The target is a bacterial 4a-hydroxytetrahydrobiopterin dehydratase.

Target sequence: MVMTKEEIEKELSQIKNWYYDGKHIVRDIETKNFKETMIIVNLIAGISEAHFHHPDVEFGYKRIKIKLMTHSENGITEKDIKLAKDLENFMGKILQR

Starting antibody Fv, numbered sequentially along each chain: VH: QVQLVQSGAEVKKPGSSVKVSCKASGGSLFGHRVSWVRQAPGQGLEWMGWIIQFFGLTNYAQKFQGRVIITADESSNTAYMELNSLKSEDTAVYYCAKAPFPFFFFGVDEDEDNLIIWGQGTMVTVSS VL: DIVLTQTPLSLPVSLGDQASISCRSSQSLLDGQGNNYLHWYLQKPGQSPKLLIYKASNRASGVPDRFSGSGSGTDFTLKISRVEAEDLGVYFCSQDNILYPQTFGAGTKLELK

This is the structural model for those sequences.
Amino acid sequence: MVMTKEEIEKELSQIKNWYYDGKHIVRDIETKNFKETMIIVNLIAGISEAHFHHPDVEFGYKRIKIKLMTHSENGITEKDIKLAKDLENFMGKILQR
Amino acid sequence: QVQLVQSGAEVKKPGSSVKVSCKASGGSLFGHRVSWVRQAPGQGLEWMGWIIQFFGLTNYAQKFQGRVIITADESSNTAYMELNSLKSEDTAVYYCAKAPFPFFFFGVDEDEDNLIIWGQGTMVTVSS
Amino acid sequence: DIVLTQTPLSLPVSLGDQASISCRSSQSLLDGQGNNYLHWYLQKPGQSPKLLIYKASNRASGVPDRFSGSGSGTDFTLKISRVEAEDLGVYFCSQDNILYPQTFGAGTKLELK
């Protein structure tokens, strides 16, 4: 079910580094070099495919932006929150260098 | 055809450590998930953890957190499992196994028939 | 952790019998693509486990067609249409998804009466 702003903010308080911009839940990442950028992008792809739920991902030289919503529901659902939690868990293991 | 060959059997004293190797031939471990699973005599299978070397990413079963270290070396195409502070209860056959990770950018494309390959096992005996 | 419950734990048979082994998962193993991340293995004495069925219903290469897997979500079945001597051993189900710690059923020993 589509979540309210209050429900979204409550869930995001549990995973830190994610915010709601009114349309997507969003994660901004700074990487130390382009190699790390591409490693993280590949991880995002693999985890998203395991969920069969896919974000919009923007990246450049040393930055990544992950944007999640459930397009078929036109809002944020539990699918978005579950994927964000797993992404943060796995990315955190790599980003702690 | 990928094959996983593990190091030989070991006899260890309580309190020591063991490091078991798992060398792949016929294919690279780099973009794959390598899992470690053990089986005590007469018992079932118990997952210990995995590594995906491409990401430098490990994941350990809660039971072994703090005692197990899983590593890999791309140049030798070998994964390793180290278990510290050995006890008699750690007597088991230790297996490595290769499984795919879903990737878009690697293009890792394996036949469905060979998705999961196991090593031959390494007996580790812990006794005084 | 995802708990896999196998029944029966021991299955005595005569050669030529039909055999059926159940694996029940504490949560659904079905993904959004329709894949069930449930696999079946046979382990013979002194050997490593060998893959029989992957993703609930797909036979691995070299596995005879007398083996079949079925089920979806939480309930899965391995069937052997005519048991042969080479089929004796311990059968395990396992779930394996990168999102969860891998777990195994306790095993089913297929043995002669």

All structures and binding changes here are computed predictions rather than measurements.

Will the target be bound less tightly after VH F54W, VH F55W and VL Q33N? Yes, less tightly, the model predicts. In the parent sequence, both CDR-H2 phenylalanines lie against target I39 and N42, with F55 also reaching L43, while Q33 in CDR-L1 hydrogen-bonds to target E49 and touches F52. The variant cannot be placed reliably, so bulkier rings and a shorter amide all remain suspects.

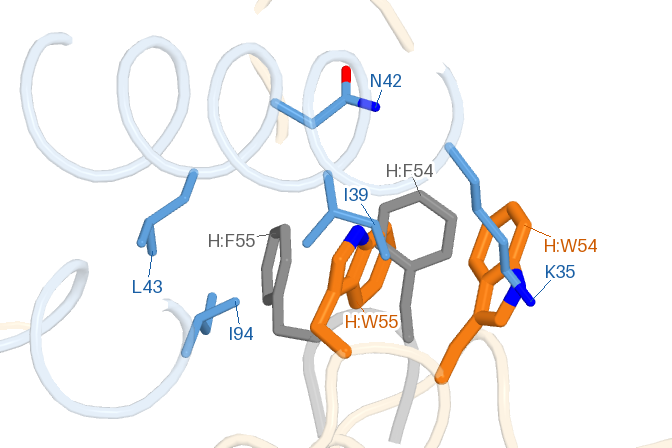
VH F54W and F55W near target I39, N42 and L43, with old side chains gray, new ones orange and target residues blue. These views use one predicted model apiece and draw its polar contacts as dashes; the text counts only contacts that most of the models share.

If VH L57H were made, would you expect a stronger or weaker binder? Weaker, by prediction. This CDR-H2 leucine rests against target F90 and K93, and with histidine no dependable pose emerges. A polar ring may be a poor partner for the phenyl ring and the lysine's hydrocarbon stem.

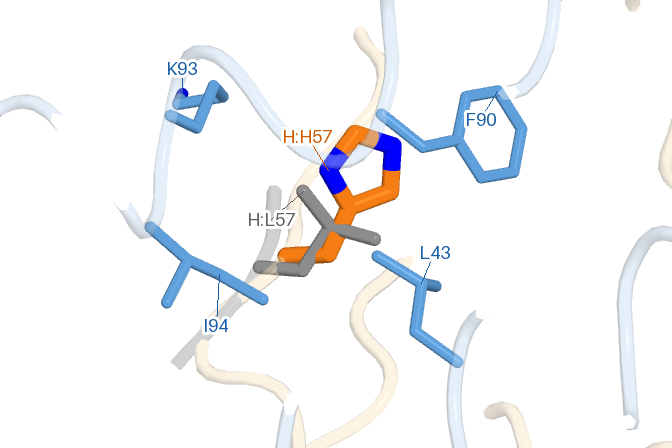
VH L57H beside target L43, F90, K93 and I94.

Should you prioritize a variant with VH F54Y, VH F105H and VL Q33R? Yes, predicted binding rises, and it becomes the parent sequence. Y54 keeps the contacts with target I39 and N42 and adds a hydrogen bond to N42. R33 stays against target F52 and turns a neutral hydrogen bond to E49 into a salt bridge.

Meanwhile, H105 in CDR-H3 gives up the phenylalanine's contacts with target V41, N42 and A45, and VH F55 leaves I39. The new polar interactions plausibly outweigh these losses, though no substitution can be credited alone.

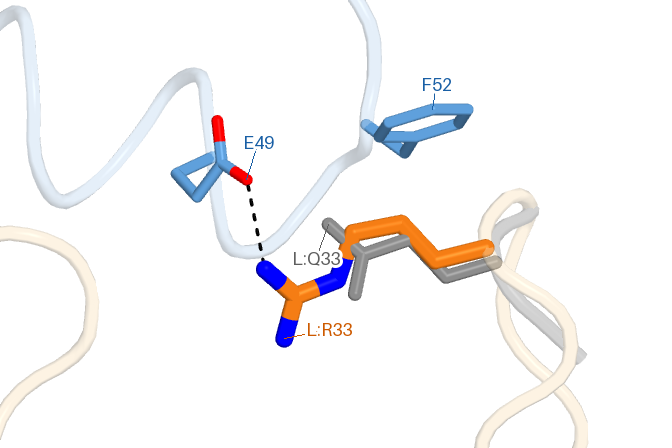
VL Q33R with target E49 and F52.

Is the target predicted to be held less tightly after VL L99H? Yes, much less tightly. This CDR-L3 leucine sits against target A50 and H51, and the histidine variant has no trustworthy placement. Leucine's nonpolar, branched shape may suit this helical surface better.

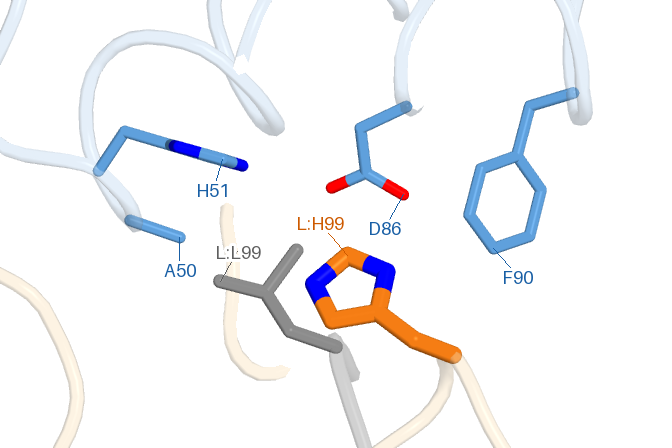
VL L99H among target A50, H51, D86 and F90.

Would you call the VH E110D variant stronger or weaker? Neither; its computed binding is comparable, and the parent sequence stays. Neither acid at this CDR-H3 position engages the target consistently, so shortening the side chain probably has little to disturb.

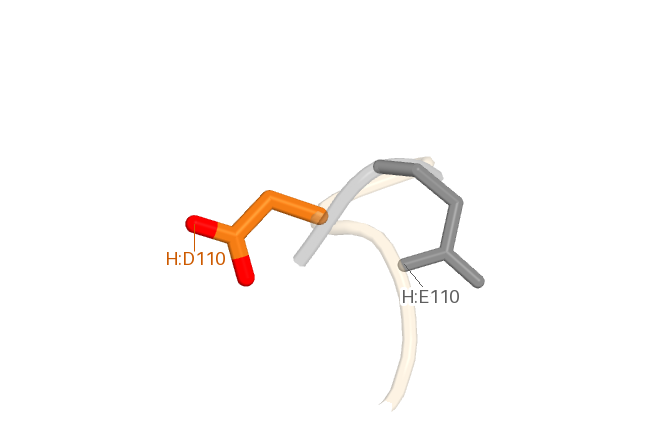
VH E110D, with no target residue close enough to draw.

Does VH F104L deserve priority? Yes, modelled binding improves, and the substitution is carried forward. In the current parent sequence, this CDR-H3 phenylalanine has no lasting contact, and leucine only grazes target N42. The larger changes are elsewhere: VL L99 trades target H51 for F90, and VL Y100 meets and hydrogen-bonds to target D86. The smaller side chain may let the Fv settle differently.

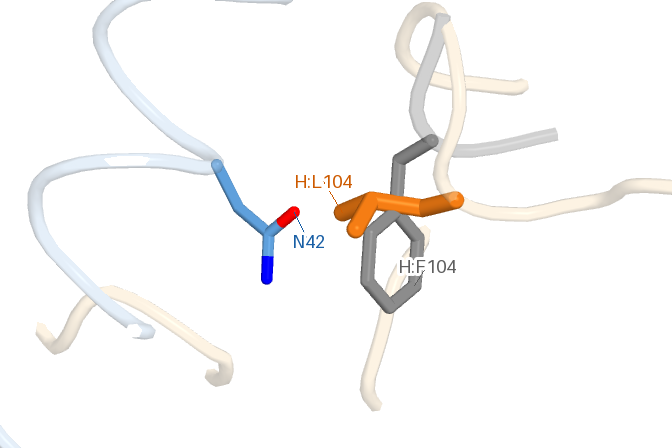
VH F104L near target N42.

Will the grip loosen after VH P102Y and VL R33Y? Yes, the prediction is for far looser binding. P102 in CDR-H3 fits against target G46 and E49, whereas tyrosine only brushes G46 and A50. Y33 still touches target F52 and hydrogen-bonds to E49, but loses arginine's salt bridge and its bond to the E49 backbone. VH F103 also leaves E49. Losing the charge pair, the compact proline or both could explain the drop.

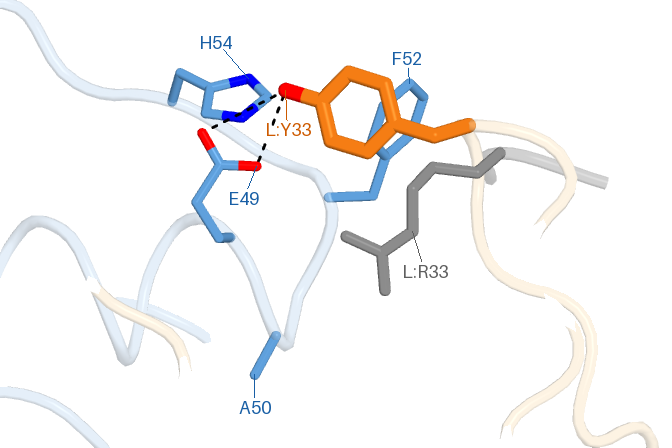
VL R33Y with target E49, A50, F52 and H54.

If VL L99Y were made, would the binder be stronger or weaker? Weaker, the model says. Tyrosine retains leucine's contacts with target I47, A50 and F90, and adds hydrogen bonds to H51 and D86. The contacts do not explain the decline, and a busier interface need not be a better one.

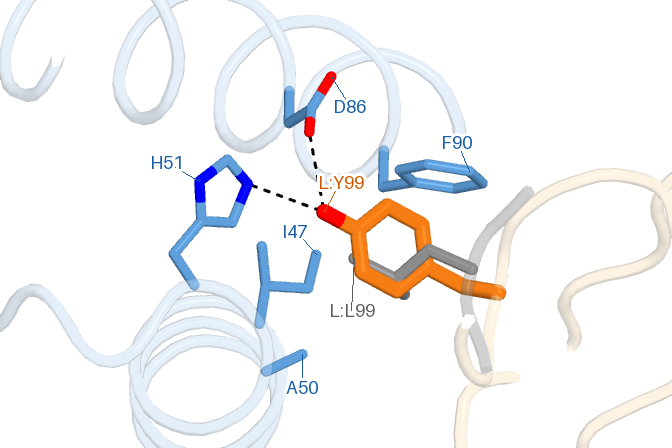
VL L99Y among target I47, A50, H51, D86 and F90.

Should you put VH Q53L with VH L104F high on your list? No, predicted binding falls. Position 53 in CDR-H2 has no regular contact with either side chain, while the restored F104 meets target N42 more fully than leucine does. The result agrees with the earlier preference for L104, although Q53L could contribute.

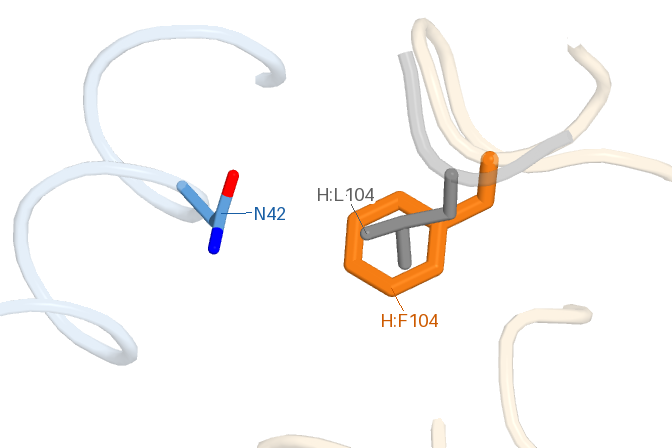
VH L104F near target N42.

Will the target be bound less tightly after VH Y54V and VH F101M? Yes, far less tightly in the model, which cannot settle on a pose. In the parent sequence, Y54 touches target I39 and hydrogen-bonds to N42, and F101 in CDR-H3 covers target G46. Valine cannot supply that bond, and flexible methionine may cover a glycine's exposed backbone less well than a flat ring. Their effects are not separated here.

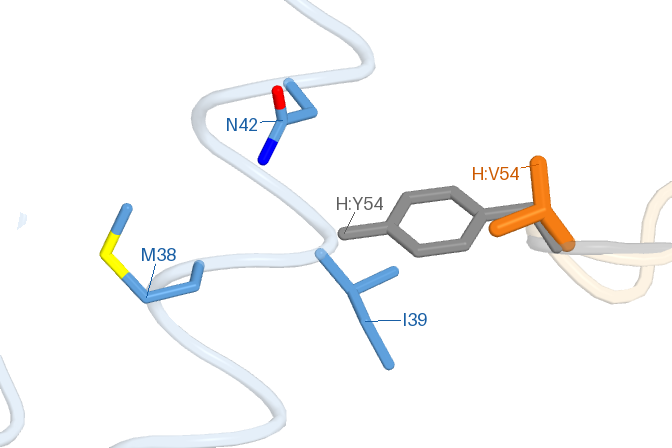
VH Y54V beside target M38, I39 and N42.

Would you expect VH F101Y to strengthen or weaken binding? The prediction is a large weakening. The ring remains over target G46, and tyrosine gains hydrogen bonds to the backbone of L43 and I47. However, VH P102 loses target G46, VH F103 loses E49, and VL L99 exchanges I47 for H51. Accommodating the hydroxyl may displace these neighbors at a cost the new bonds cannot repay.

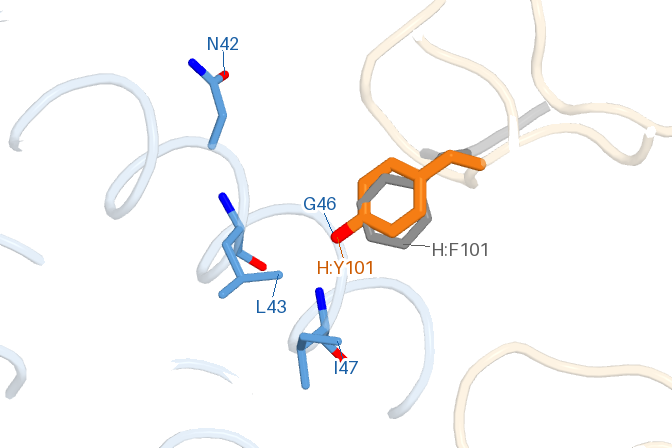
VH F101Y with target N42, L43, G46 and I47.

Is a variant with VH G56D, VH P102L and VL L99W worth prioritizing? No, computed binding falls sharply. In CDR-H2, D56 turns glycine's faint contact with target R97 into a salt bridge and a backbone hydrogen bond. But L102 loses proline's hold on target G46 and E49. W99 keeps target I47 and F90 while leaving A50 for L43 and G46, and VH F101 comes off G46. The tryptophan may be intruding on CDR-H3's space, though the blame cannot be assigned.

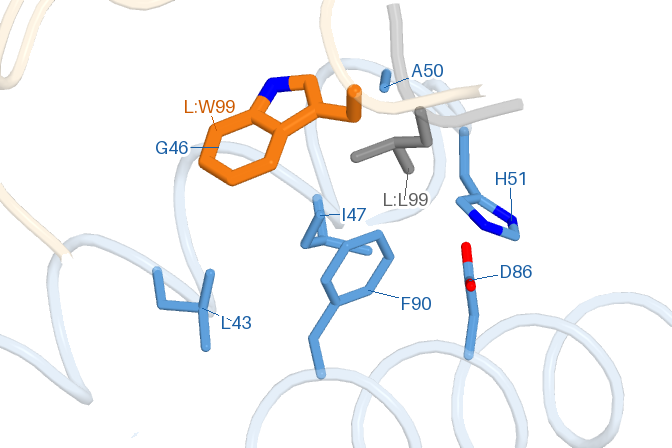
VL L99W among target L43, G46, I47, A50 and F90.

Will the target be held less tightly after VH G31Y and VH A99S? No, more tightly, according to the prediction, and this becomes the parent sequence. Neither position, in CDR-H1 and CDR-H3 respectively, has a persistent contact before or after. VL L99 shifts from target F90 to H51, and VL Y100 lets go of D86. These contacts do not account for the gain; an effect on loop shape is possible.

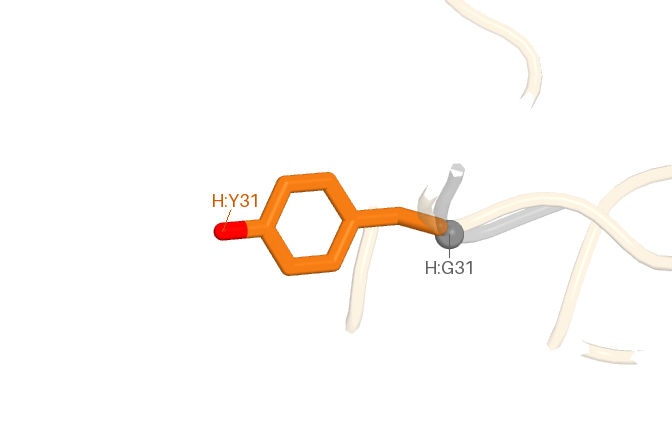
VH G31Y, with no target residue within drawing range.

If VH L115S were made, would you call the result stronger or weaker? Neither; predicted binding is about the same, so L115 stays. Both side chains at this CDR-H3 position remain clear of the target. VL L99 regains target F90 and VL Y100 regains its bond to D86, suggesting that these contacts can come and go with little consequence.

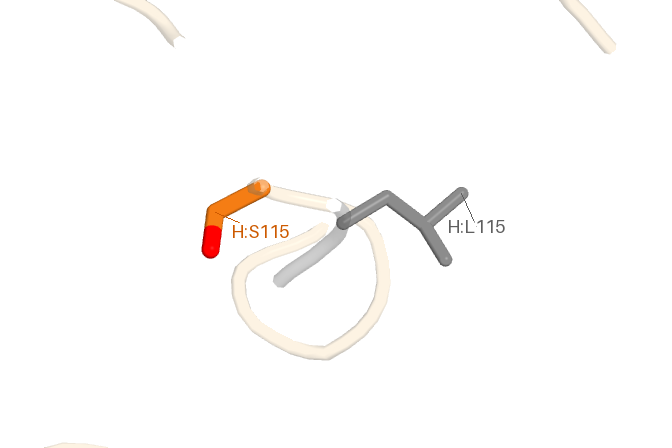
VH L115S, with no target residue near enough to show.

Should you prioritize VH F55E with VH F101N? No, binding is predicted to drop steeply. E55 touches target I39 instead of N42 and L43, and N101 loses the contact with G46. VH Y54 also loses target N42, while VH L57 slips from F90 to I94. Replacing both nonpolar rings with polar groups probably leaves this helix poorly covered.

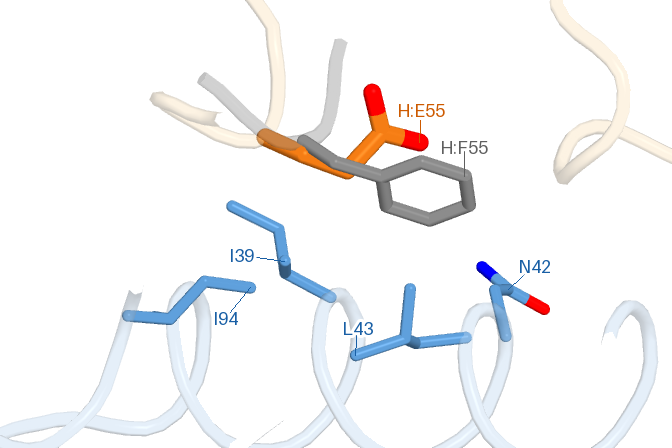
VH F55E beside target I39, N42, L43 and I94.

Will binding be less tight after VH F55L, VH P102S and VL L99I? Yes, the model predicts a large loss. L55 keeps target L43 but not N42, and S102 abandons G46 and E49. I99 keeps target I47 but exchanges A50 and H51 for F90. VH Y54 also leaves I39, and VH F103 leaves A45 and E49. Despite new contacts elsewhere, the combination seems to spoil the fit along the helix.

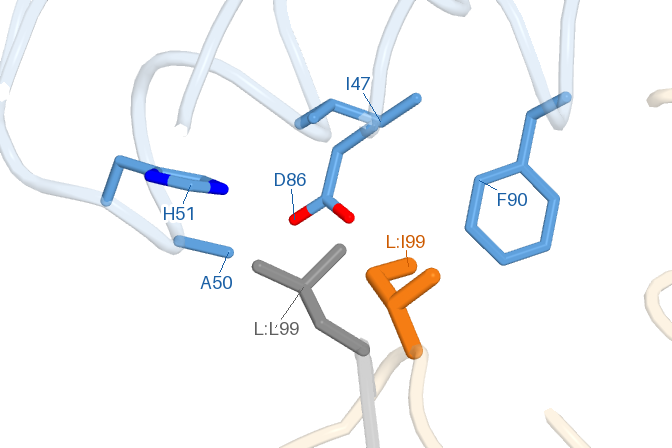
VL L99I among target I47, A50, H51, D86 and F90.

The best design carries VH G31Y, F54Y, A99S, F104L and F105H with VL Q33R. It has a confidently modelled interface and is predicted to bind far better than the start.

Final sequence: VH: QVQLVQSGAEVKKPGSSVKVSCKASGGSLFYHRVSWVRQAPGQGLEWMGWIIQYFGLTNYAQKFQGRVIITADESSNTAYMELNSLKSEDTAVYYCAKSPFPFLHFGVDEDEDNLIIWGQGTMVTVSS VL: DIVLTQTPLSLPVSLGDQASISCRSSQSLLDGRGNNYLHWYLQKPGQSPKLLIYKASNRASGVPDRFSGSGSGTDFTLKISRVEAEDLGVYFCSQDNILYPQTFGAGTKLELK

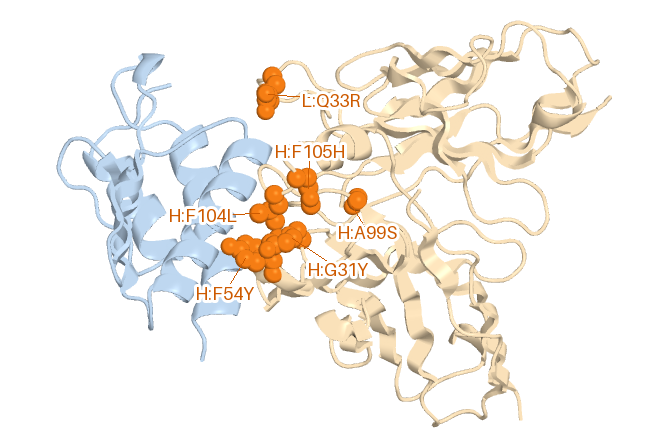
The final complex, with the target pale blue, the binder pale orange and side chains that differ from the start as orange spheres.

So what does this target want? The predictions favor close, largely nonpolar coverage of its helix from I39 to H51. That means VH F55 against target N42 and L43, VH F101 and the compact P102 over G46, VH F103 against A45 and E49, and VL L99 against I47, A50 and H51. Nearby, VH W50 and L57 cover target F90, while VH N59 hydrogen-bonds to K93.

They also favor an aromatic hydrogen-bonding group at VH 54 for target N42 and a positive charge at VL 33 for target E49, although these arrived together. Leucine is preferred to phenylalanine at VH 104, and the VH Y31 and S99 pair helps without steady contact.

The predictions argue against histidine at VH 57, histidine or tyrosine at VL 99, and even an added hydroxyl at VH 101. Every variant replacing VH F55 or P102 also fares worse, though always alongside other substitutions. Above all, avoid buying extra hydrogen bonds at the expense of the fit around target G46.